This site asks a binder to accommodate charged and nonpolar groups side by side: an arginine-rich loop lies next to helices that expose tyrosine, histidine and lysine. The target is a helix-turn-helix transcriptional regulator from Burkholderiaceae, and the binder is an antibody Fv.

Target sequence: MPEIANTAKSGTPDVDPIFLAHEVCQMLKIGKTTLYKLGKSKELQSFRVTARIRAWRLSAIQAYLASKEAQ

Starting design: VH: QVQLKESGPGLVAPSQSLSITCTVSGFSLTSYQVHWVRQPPGKGLEWLGVIDQFDDPAYNSALMSRVSISKDNSKSQVFLKMKSLQTDDTAMYYCARDYGDDSRLIITYDYWGQGTSVTVSS VL: QAVVTQESALTTSPGETVTLTCRSSTGAVTTRDFANWVQEKPDHLFTGLIGGTTYRVPGVPARFSGSLIGDKAALTITGAQTEDEAIYFCALETGSDIVFGGGTKLTVL

Modelled complex:
Amino acid sequence: MPEIANTAKSGTPDVDPIFLAHEVCQMLKIGKTTLYKLGKSKELQSFRVTARIRAWRLSAIQAYLASKEAQ
Amino acid sequence: QVQLKESGPGLVAPSQSLSITCTVSGFSLTSYQVHWVRQPPGKGLEWLGVIDQFDDPAYNSALMSRVSISKDNSKSQVFLKMKSLQTDDTAMYYCARDYGDDSRLIITYDYWGQGTSVTVSS
Amino acid sequence: QAVVTQESALTTSPGETVTLTCRSSTGAVTTRDFANWVQEKPDHLFTGLIGGTTYRVPGVPARFSGSLIGDKAALTITGAQTEDEAIYFCALETGSDIVFGGGTKLTVL
């Protein structure tokens, strides 16, 4: 198994862990199409781990949820 | 059926800019990443960059000052622009689709265009 | 930027097993390098074979397999066929770049 997600969740507690696209979809109960739309609109920020793989920090997911709770 | 097709100018003078269009069909640019790769005559492949489902490009670090990638999702087109061309930029230029499944970290190029030839010459 | 190294040429015969390798200048190849294998046939006909080190692209014949062998990524053709005569490129994802090897010309006599 690749180390990218495992590094974020290794034996030391991570203050702001990262998640891959499929994990974010499960957490938010959305499809990948919606996830891509949220990224394009900048409502849910992500970053590249590699040229081809994106990840989301827990803090970005929490900010998105906070923005929806305020509506 | 998945297809990609490159279209470019053929001949470019030194120091000028290159524009190539990749037109895709059989899939949506909002769901797949597209890469640009070139092959100089008699040589191997060189990755130029990628544009992803978020319309966010990433570039070969050796070329990033000269390369720009953009797309128009509604027209199913991806654009490569490259400035300050020299003779060693002579190559076949390809676009390729990125097939991936991040849950299993499967990342591969599955479909390629036929390529377009670019010659940089006086 | 990393240098990715492949054998320049290999010769095999129909029915034989042949293994092509892919080495990185930065160290041992692992699954974190997301090794890819691409086939080039005349004229400039490129098709993807393997991604993520081991995943065979749908439609690719089962005789093609990807693995890690020692410090290298490897493409193995079990029972080579004459139509497998081609140039094979590997690519590794290193940092923010994707780097292709120089390609291996496989001759099937």
């Amino acid at each position: 198994m690749p180390e990218i997600a495992n590094t974020a969740k290794s034996g030391t507690p991570d203050v702001d862990p990262i998640f891959l696209a499929h994990e974010v979809c499960q957490m938010l109960k959305i499809g990948k199409t919606t996830l891509y739309k949220l990224g394009k609109s900048k409502e849910l920020q992500s970053f590249r781990v590699t040229a081809r793989i994106r990840a989301w920090r827990l803090s970005a997911i929490q900010a998105y949820l906070a923005s929806k709770e305020a509506q | 059926q998945v297809q990609l097709k490159e279209s470019g100018p053929g001949l470019v003078a030194p120091s000028q800019s290159l524009s190539i269009t990749c037109t895709v069909s059989g899939f949506s640019l909002t769901s797949y990443q597209v890469h640009w790769v070139r092959q100089p005559p008699g040589k191997g492949l060189e990755w130029l960059g990628v544009i992803d489902q978020f319309d966010d490009p990433a570039y070969n670090s050796a070329l990033m000052s000269r390369v720009s990638i953009s797309k128009d999702n509604s027209k199913s087109q991806v654009f490569l622009k490259m400035k300050s061309l020299q003779t060693d930029d002579t190559a076949m230029y390809y676009c390729a689709r990125d097939y991936g499944d991040d849950s299993r970290l499967i990342i591969t190029y599955d479909y390629w265009g036929q390529g377009t030839s670019v010659t940089v010459s006086s | 930027q990393a240098v990715v190294t492949q054998e320049s040429a290999l010769t095999t015969s129909p029915g034989e097993t042949v293994t092509l390798t892919c080495r990185s200048s930065t160290g041992a190849v692992t699954t974190r390098d997301f090794a890819n294998w691409v086939q080039e046939k005349p004229d400039h006909l490129f098709t993807g074979l393997i991604g993520g080190t081991t995943y065979r692209v749908p439609g690719v014949p089962a005789r093609f397999s990807g693995s890690l062998i020692g410090d290298k990524a490897a493409l193995t053709i079990t029972g080579a066929q004459t139509e497998d005569e081609a140039i094979y490129f590997c690519a590794l994802e290193t940092g923010s770049d994707i780097v292709f090897g120089g390609g291996t010309k496989l001759t099937v006599l």

The structures and the effect of each mutation are computed, not measured. Binder residues are marked HC (heavy chain) or LC (light chain), and unmarked residues are the target's. Numbering is sequential along each chain. Each trial is built on and compared with the template, the best design so far.

## Trial 1: HC 107

Aspartate in place of HC Ile107 is neither a gain nor a loss in predicted binding, so the template stays. Isoleucine rests against Arg52 and Ile53, while aspartate makes no lasting contact. New interactions elsewhere may compensate, including a salt bridge from HC Asp101 to Lys32.

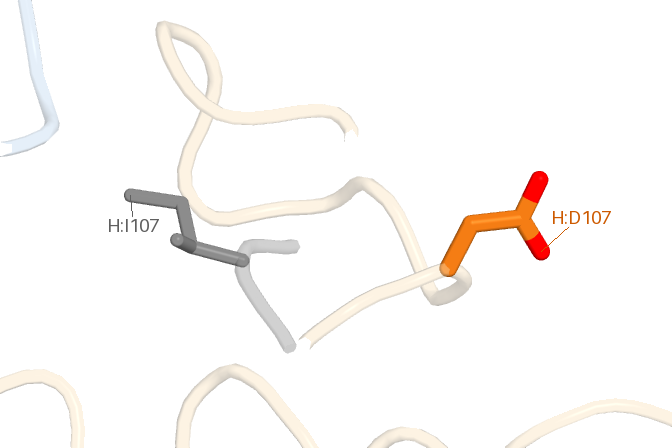
Aspartate (orange) in place of HC Ile107 (gray), with no target residue (blue in other close-ups) near enough to draw. Dashes in these pictures mark polar contacts in a single prediction; the text goes by what most predictions agree on, which may be fewer bonds.

## Trial 2: HC 52 and LC 93

The variant with tryptophan in place of HC Asp52 and aspartate in place of LC Glu93 loses predicted affinity. In the template, HC Asp52 forms salt bridges with Arg48 and Arg54, and LC Glu93 hydrogen-bonds to Thr50 and the backbone of Ala51 and Arg52. The variant cannot be placed reliably, so lost charge, added bulk and shorter reach are only possible causes.

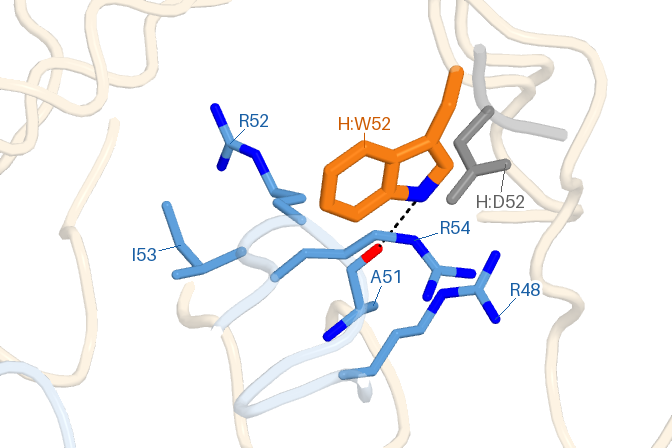
Tryptophan in place of HC Asp52, with Arg48, Arg52 and Arg54.

## Trial 3: HC 30

Alanine in place of HC Thr30 moves predicted binding upward and enters the template. Both residues only graze Tyr36, so the contacts do not explain the gain.

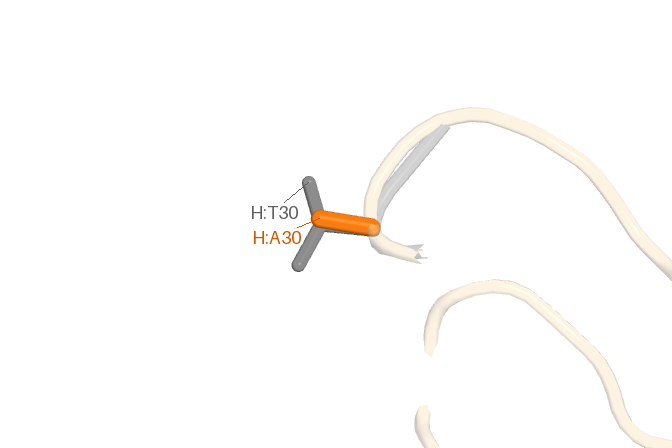
Alanine in place of HC Thr30, with no target residue close enough to show.

## Trial 4: HC 108

Serine in place of HC Thr108 counts as neutral for predicted binding and is not kept. Either side chain just brushes Arg52, suggesting that threonine's methyl group contributes little.

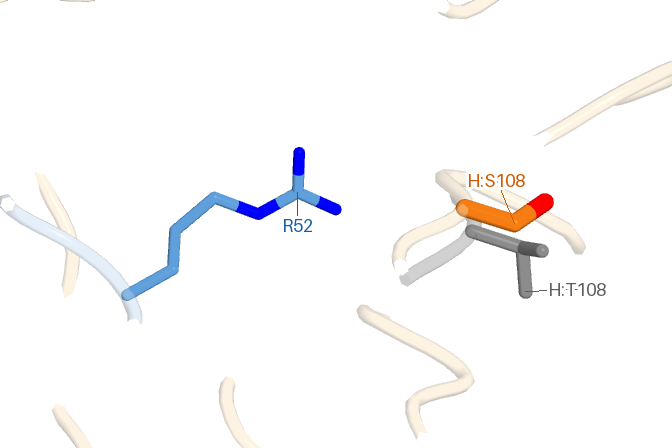
Serine in place of HC Thr108, with Arg52.

## Trial 5: HC 28 and 109

Proline in place of HC Ser28, with phenylalanine in place of HC Tyr109, stabilizes the modelled complex, and both carry forward. Before and after, HC 28 has no persistent target contact and HC 109 only skims Arg52. Loop stiffening or loss of the tyrosine hydroxyl might help, but the contacts offer no explanation and neither mutation is isolated.

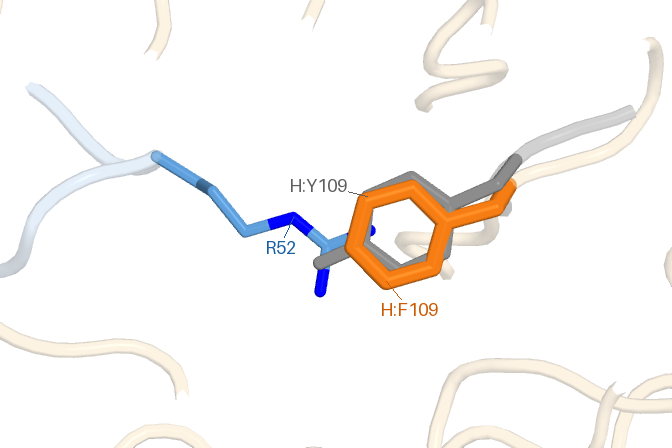
Phenylalanine in place of HC Tyr109, with Arg52.

## Trial 6: HC 54

With tyrosine in place of HC Phe54, the interface is predicted to be far less stable. The ring still meets Tyr36, Gly39, Arg54 and Trp56 but loses Leu35, and HC Asp102 loses its hydrogen bonds to the backbone of Ala21 and His22. The added hydroxyl may fit poorly in this largely nonpolar pocket.

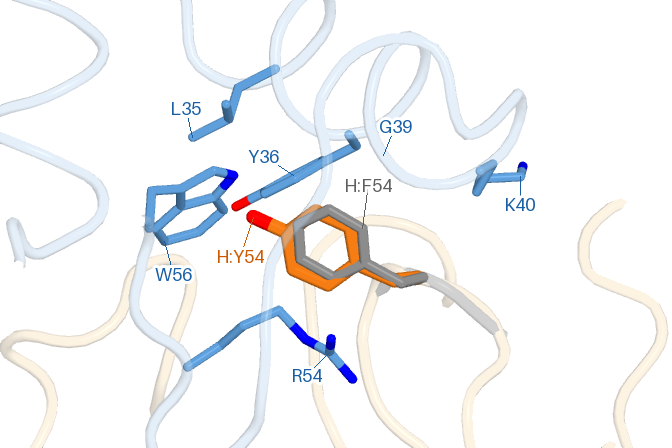
Tyrosine in place of HC Phe54, with Leu35, Tyr36, Arg54 and Trp56.

## Trial 7: LC 32 and 98

Phenylalanine in place of LC Arg32, with leucine in place of LC Ile98, neither improves nor weakens predicted binding, and the template stands. The new ring lies against Pro2, Glu3 and Ile4, whereas arginine has no stable contact, and leucine preserves the packing on Arg52. LC Glu93 loses contacts with Thr50 and the Arg52 backbone, perhaps cancelling any benefit.

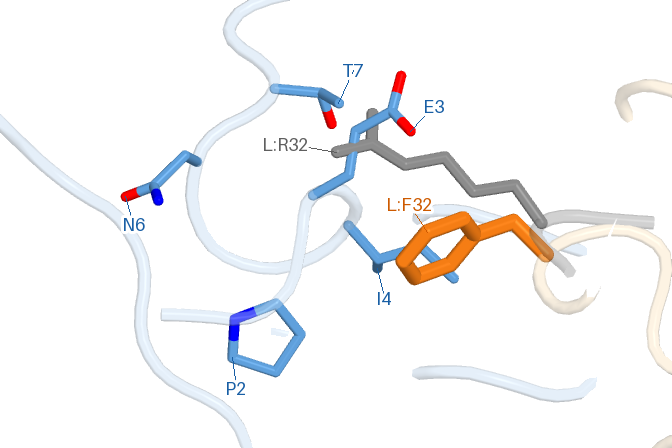
Phenylalanine in place of LC Arg32, with Pro2, Glu3 and Ile4.

## Trial 8: LC 98

The variant with lysine in place of LC Ile98 loses much of its predicted affinity. Packing against Arg52 disappears, as do the hydrogen bonds from LC Glu93 to the backbone of Ala51 and Arg52. Since leucine is tolerated in trial 7, the likely problem is a positive charge beside the target's arginine.

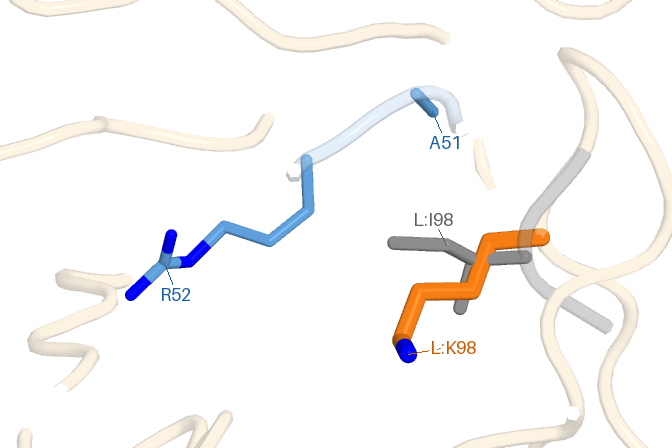
Lysine in place of LC Ile98, with Ala51 and Arg52.

## Trial 9: HC 58 and 103

Serine in place of HC Ala58, with histidine in place of HC Ser103, sends predicted binding downward. The positions still touch Arg48 and His22 respectively, but HC Asp102 no longer packs against His22. Histidine may crowd its neighbour, although either mutation could be responsible.

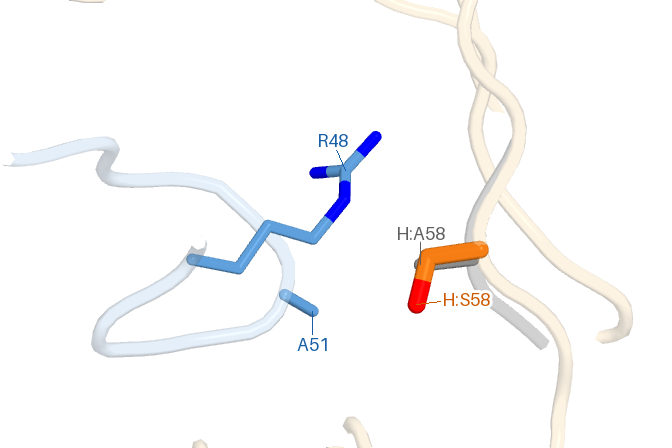
Serine in place of HC Ala58, with Arg48 and Ala51.

## Trial 10: LC 34

Serine in place of LC Phe34 counts as a loss for predicted binding. Phenylalanine leans on Ile53, while serine makes no consistent contact, probably leaving that nonpolar side chain less covered. HC Asp102 also loses part of its hold on His22.

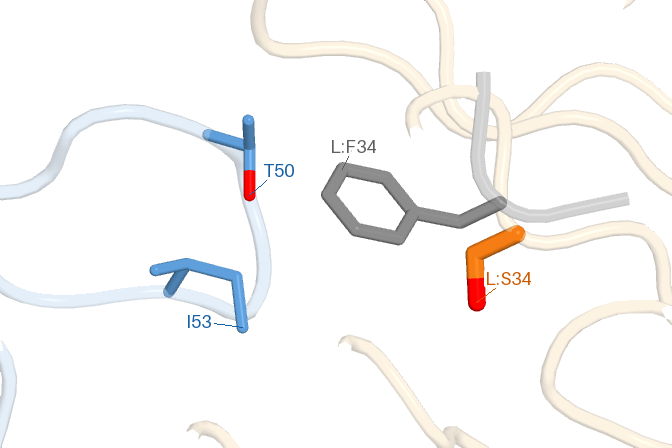
Serine in place of LC Phe34, with Thr50 and Ile53.

## Trial 11: HC 107

Phenylalanine in place of HC Ile107 stabilizes the modelled complex and joins the template. It meets the same Arg52 and Ile53, while LC Glu93 gains packing on Ala51 and HC Gln33 loses its hydrogen bond to the Arg52 backbone. An aromatic face may suit arginine particularly well. Hydrophobicity alone is a weaker explanation, since aspartate here does as well as isoleucine.

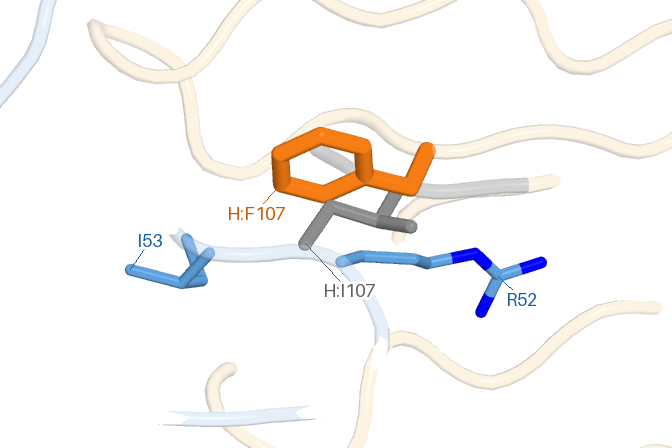
Phenylalanine in place of HC Ile107, with Arg52 and Ile53.

## Trial 12: HC 98 and 103

With glutamine in place of both HC Asp98 and HC Ser103, the interface is expected to be less stable. At HC 98, a salt bridge to Arg52 gives way to simple packing. HC 103 still touches His22, but HC Asp102 loses packing on Ala21 and His22. Removing the charge is a plausible cause, though it is not isolated and LC Glu93 picks up a salt bridge to Arg52.

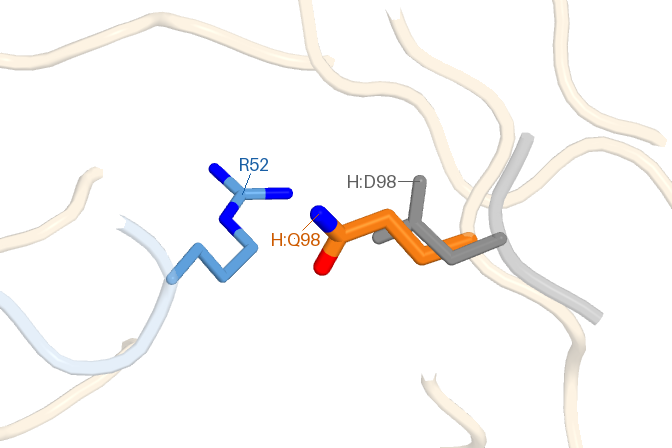
Glutamine in place of HC Asp98, with Arg52.

## Trial 13: HC 57 and LC 95

Threonine in place of HC Pro57, with arginine in place of LC Gly95, is a large step backward in predicted binding. Contacts remain marginal, at Arg48 for HC 57 and around Thr50 and Ala51 for LC 95, and explain little. Replacing proline or glycine could reshape a loop, and the added positive charge may be unwelcome.

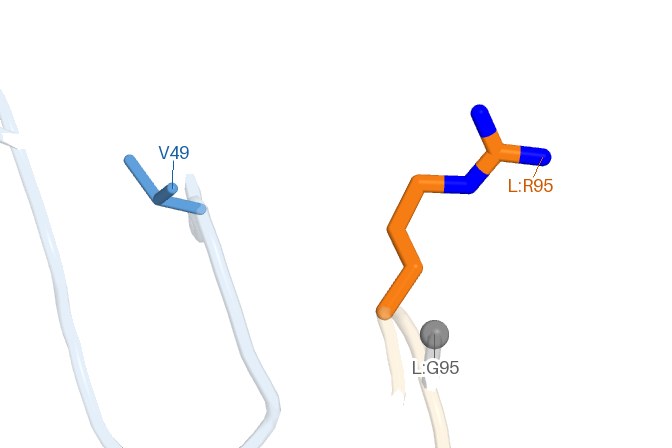
Arginine in place of LC Gly95, with Val49.

## Trial 14: HC 53

The variant with phenylalanine in place of HC Gln53 drops sharply in predicted affinity. Both residues lie against Tyr36, but only glutamine hydrogen-bonds to it. Ring packing apparently cannot replace that polar interaction.

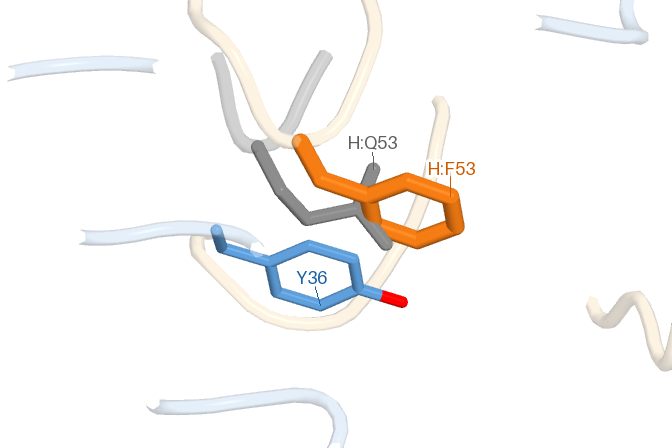
Phenylalanine in place of HC Gln53, with Tyr36.

## Trial 15: HC 58

Aspartate in place of HC Ala58 sends predicted binding steeply downward. It touches Arg48, as alanine does, without forming a salt bridge, and HC His35 loses contact with Arg52. HC Asp52 and HC Asp56 already pair with Arg48, so another carboxylate may bring mainly repulsion and a cost for shedding water.

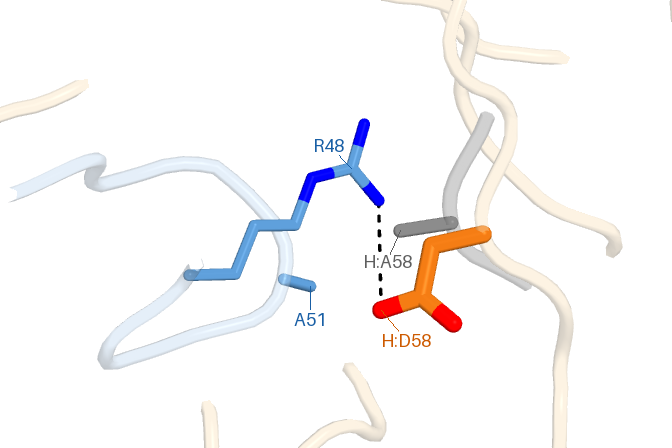
Aspartate in place of HC Ala58, with Arg48 and Ala51.

## Trial 16: HC 103 and 109

Proline in place of HC Ser103, with glutamate in place of HC Phe109, rates as a loss for predicted binding. HC 103 stays against His22, but glutamate scarcely reaches Arg52, which the ring contacts in the current template. Hydrogen bonds from HC Gln53 to Tyr36 and HC Asp102 to Ala21 also go, seemingly outweighing gains elsewhere. The two effects cannot be separated.

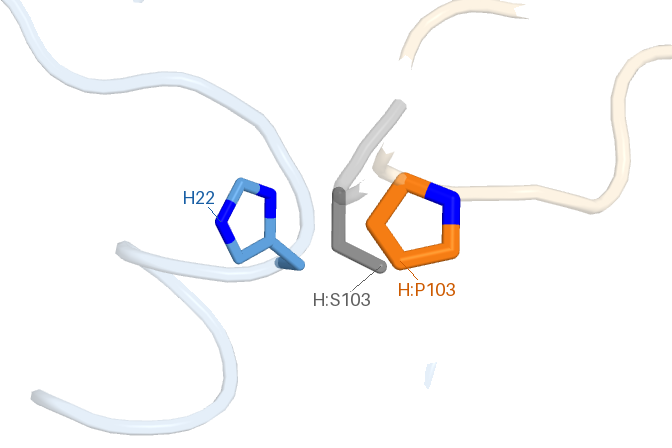
Proline in place of HC Ser103, with His22.

## Trial 17: HC 52 and 55

Phenylalanine in place of HC Asp52, with histidine in place of HC Asp55, greatly destabilizes the modelled complex. No dependable pose emerges. In the template, HC Asp55 only grazes Lys40, so losing the HC Asp52 salt bridges to Arg48 and Arg54 is the likelier cause, though this remains an inference.

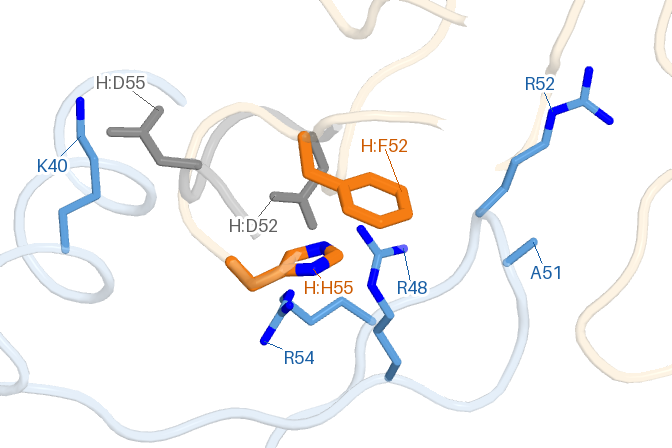
Phenylalanine in place of HC Asp52 and histidine in place of HC Asp55, overlaid on the template's pose with Lys40, Arg48 and Arg54.

## Trial 18: HC 56

With glutamate in place of HC Asp56, the predicted interface is about as stable as before, and the template is retained. The longer acid keeps the backbone hydrogen bond to Arg48 and the salt bridge to Arg54. Its salt bridge to Arg48 is lost, perhaps tolerably because HC Asp52 also serves that arginine.

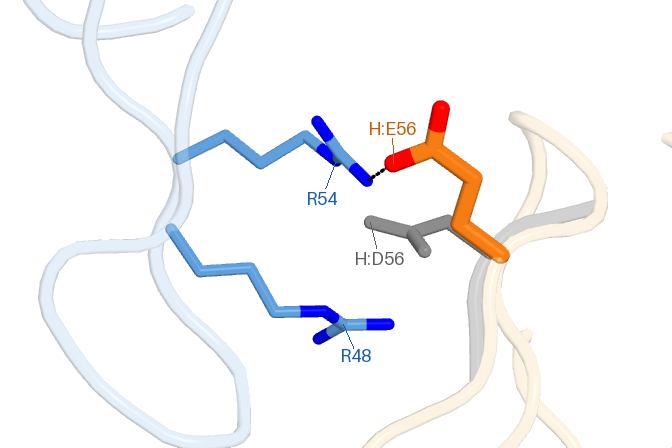
Glutamate in place of HC Asp56, with Arg48 and Arg54.

## The resulting design

The best design is the trial 11 template, carrying HC Pro28, HC Ala30, HC Phe107 and HC Phe109. It is predicted to bind far better than the start, with a confidently modelled interface.

Final sequence: VH: QVQLKESGPGLVAPSQSLSITCTVSGFPLASYQVHWVRQPPGKGLEWLGVIDQFDDPAYNSALMSRVSISKDNSKSQVFLKMKSLQTDDTAMYYCARDYGDDSRLIFTFDYWGQGTSVTVSS VL: QAVVTQESALTTSPGETVTLTCRSSTGAVTTRDFANWVQEKPDHLFTGLIGGTTYRVPGVPARFSGSLIGDKAALTITGAQTEDEAIYFCALETGSDIVFGGGTKLTVL

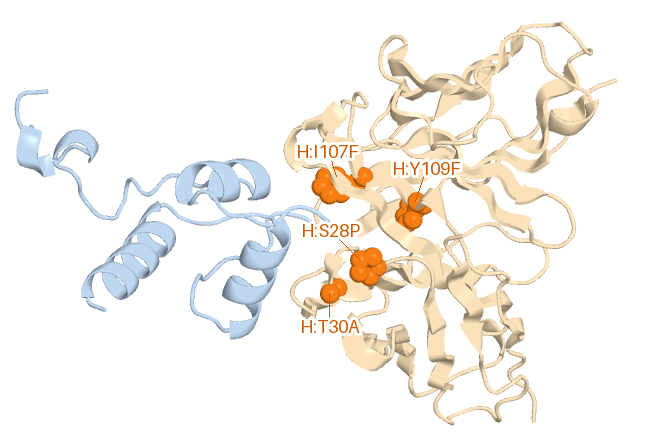
The final complex, with the target pale blue, the binder pale orange and the mutated side chains as orange spheres.

## What this target wants

The predictions favor well-placed acids facing the arginine-rich loop: HC Asp52 and either acid at HC 56 for Arg48 and Arg54, HC Asp98 for Arg52, and LC Glu93 for the loop backbone. Apart from HC 56, these are tested only in paired mutations.

They also favor phenylalanine at HC 54 in the pocket by Leu35 and Trp56, at HC 107 against Arg52 and Ile53, and at LC 34 against Ile53, with an aliphatic residue at LC 98. On the helices, HC Gln53 hydrogen-bonds to Tyr36, and HC Asp102 holds Ala21 and His22 through contacts that erode in several weaker variants.

The changes to avoid are a hydroxyl on HC Phe54, phenylalanine at HC 53, a small polar residue at LC 34, a positive charge at LC 98, an extra acid at HC 58 and probably a bulky ring at HC 52. Even on this basic surface, negative charge appears useful only where it can reach a partner.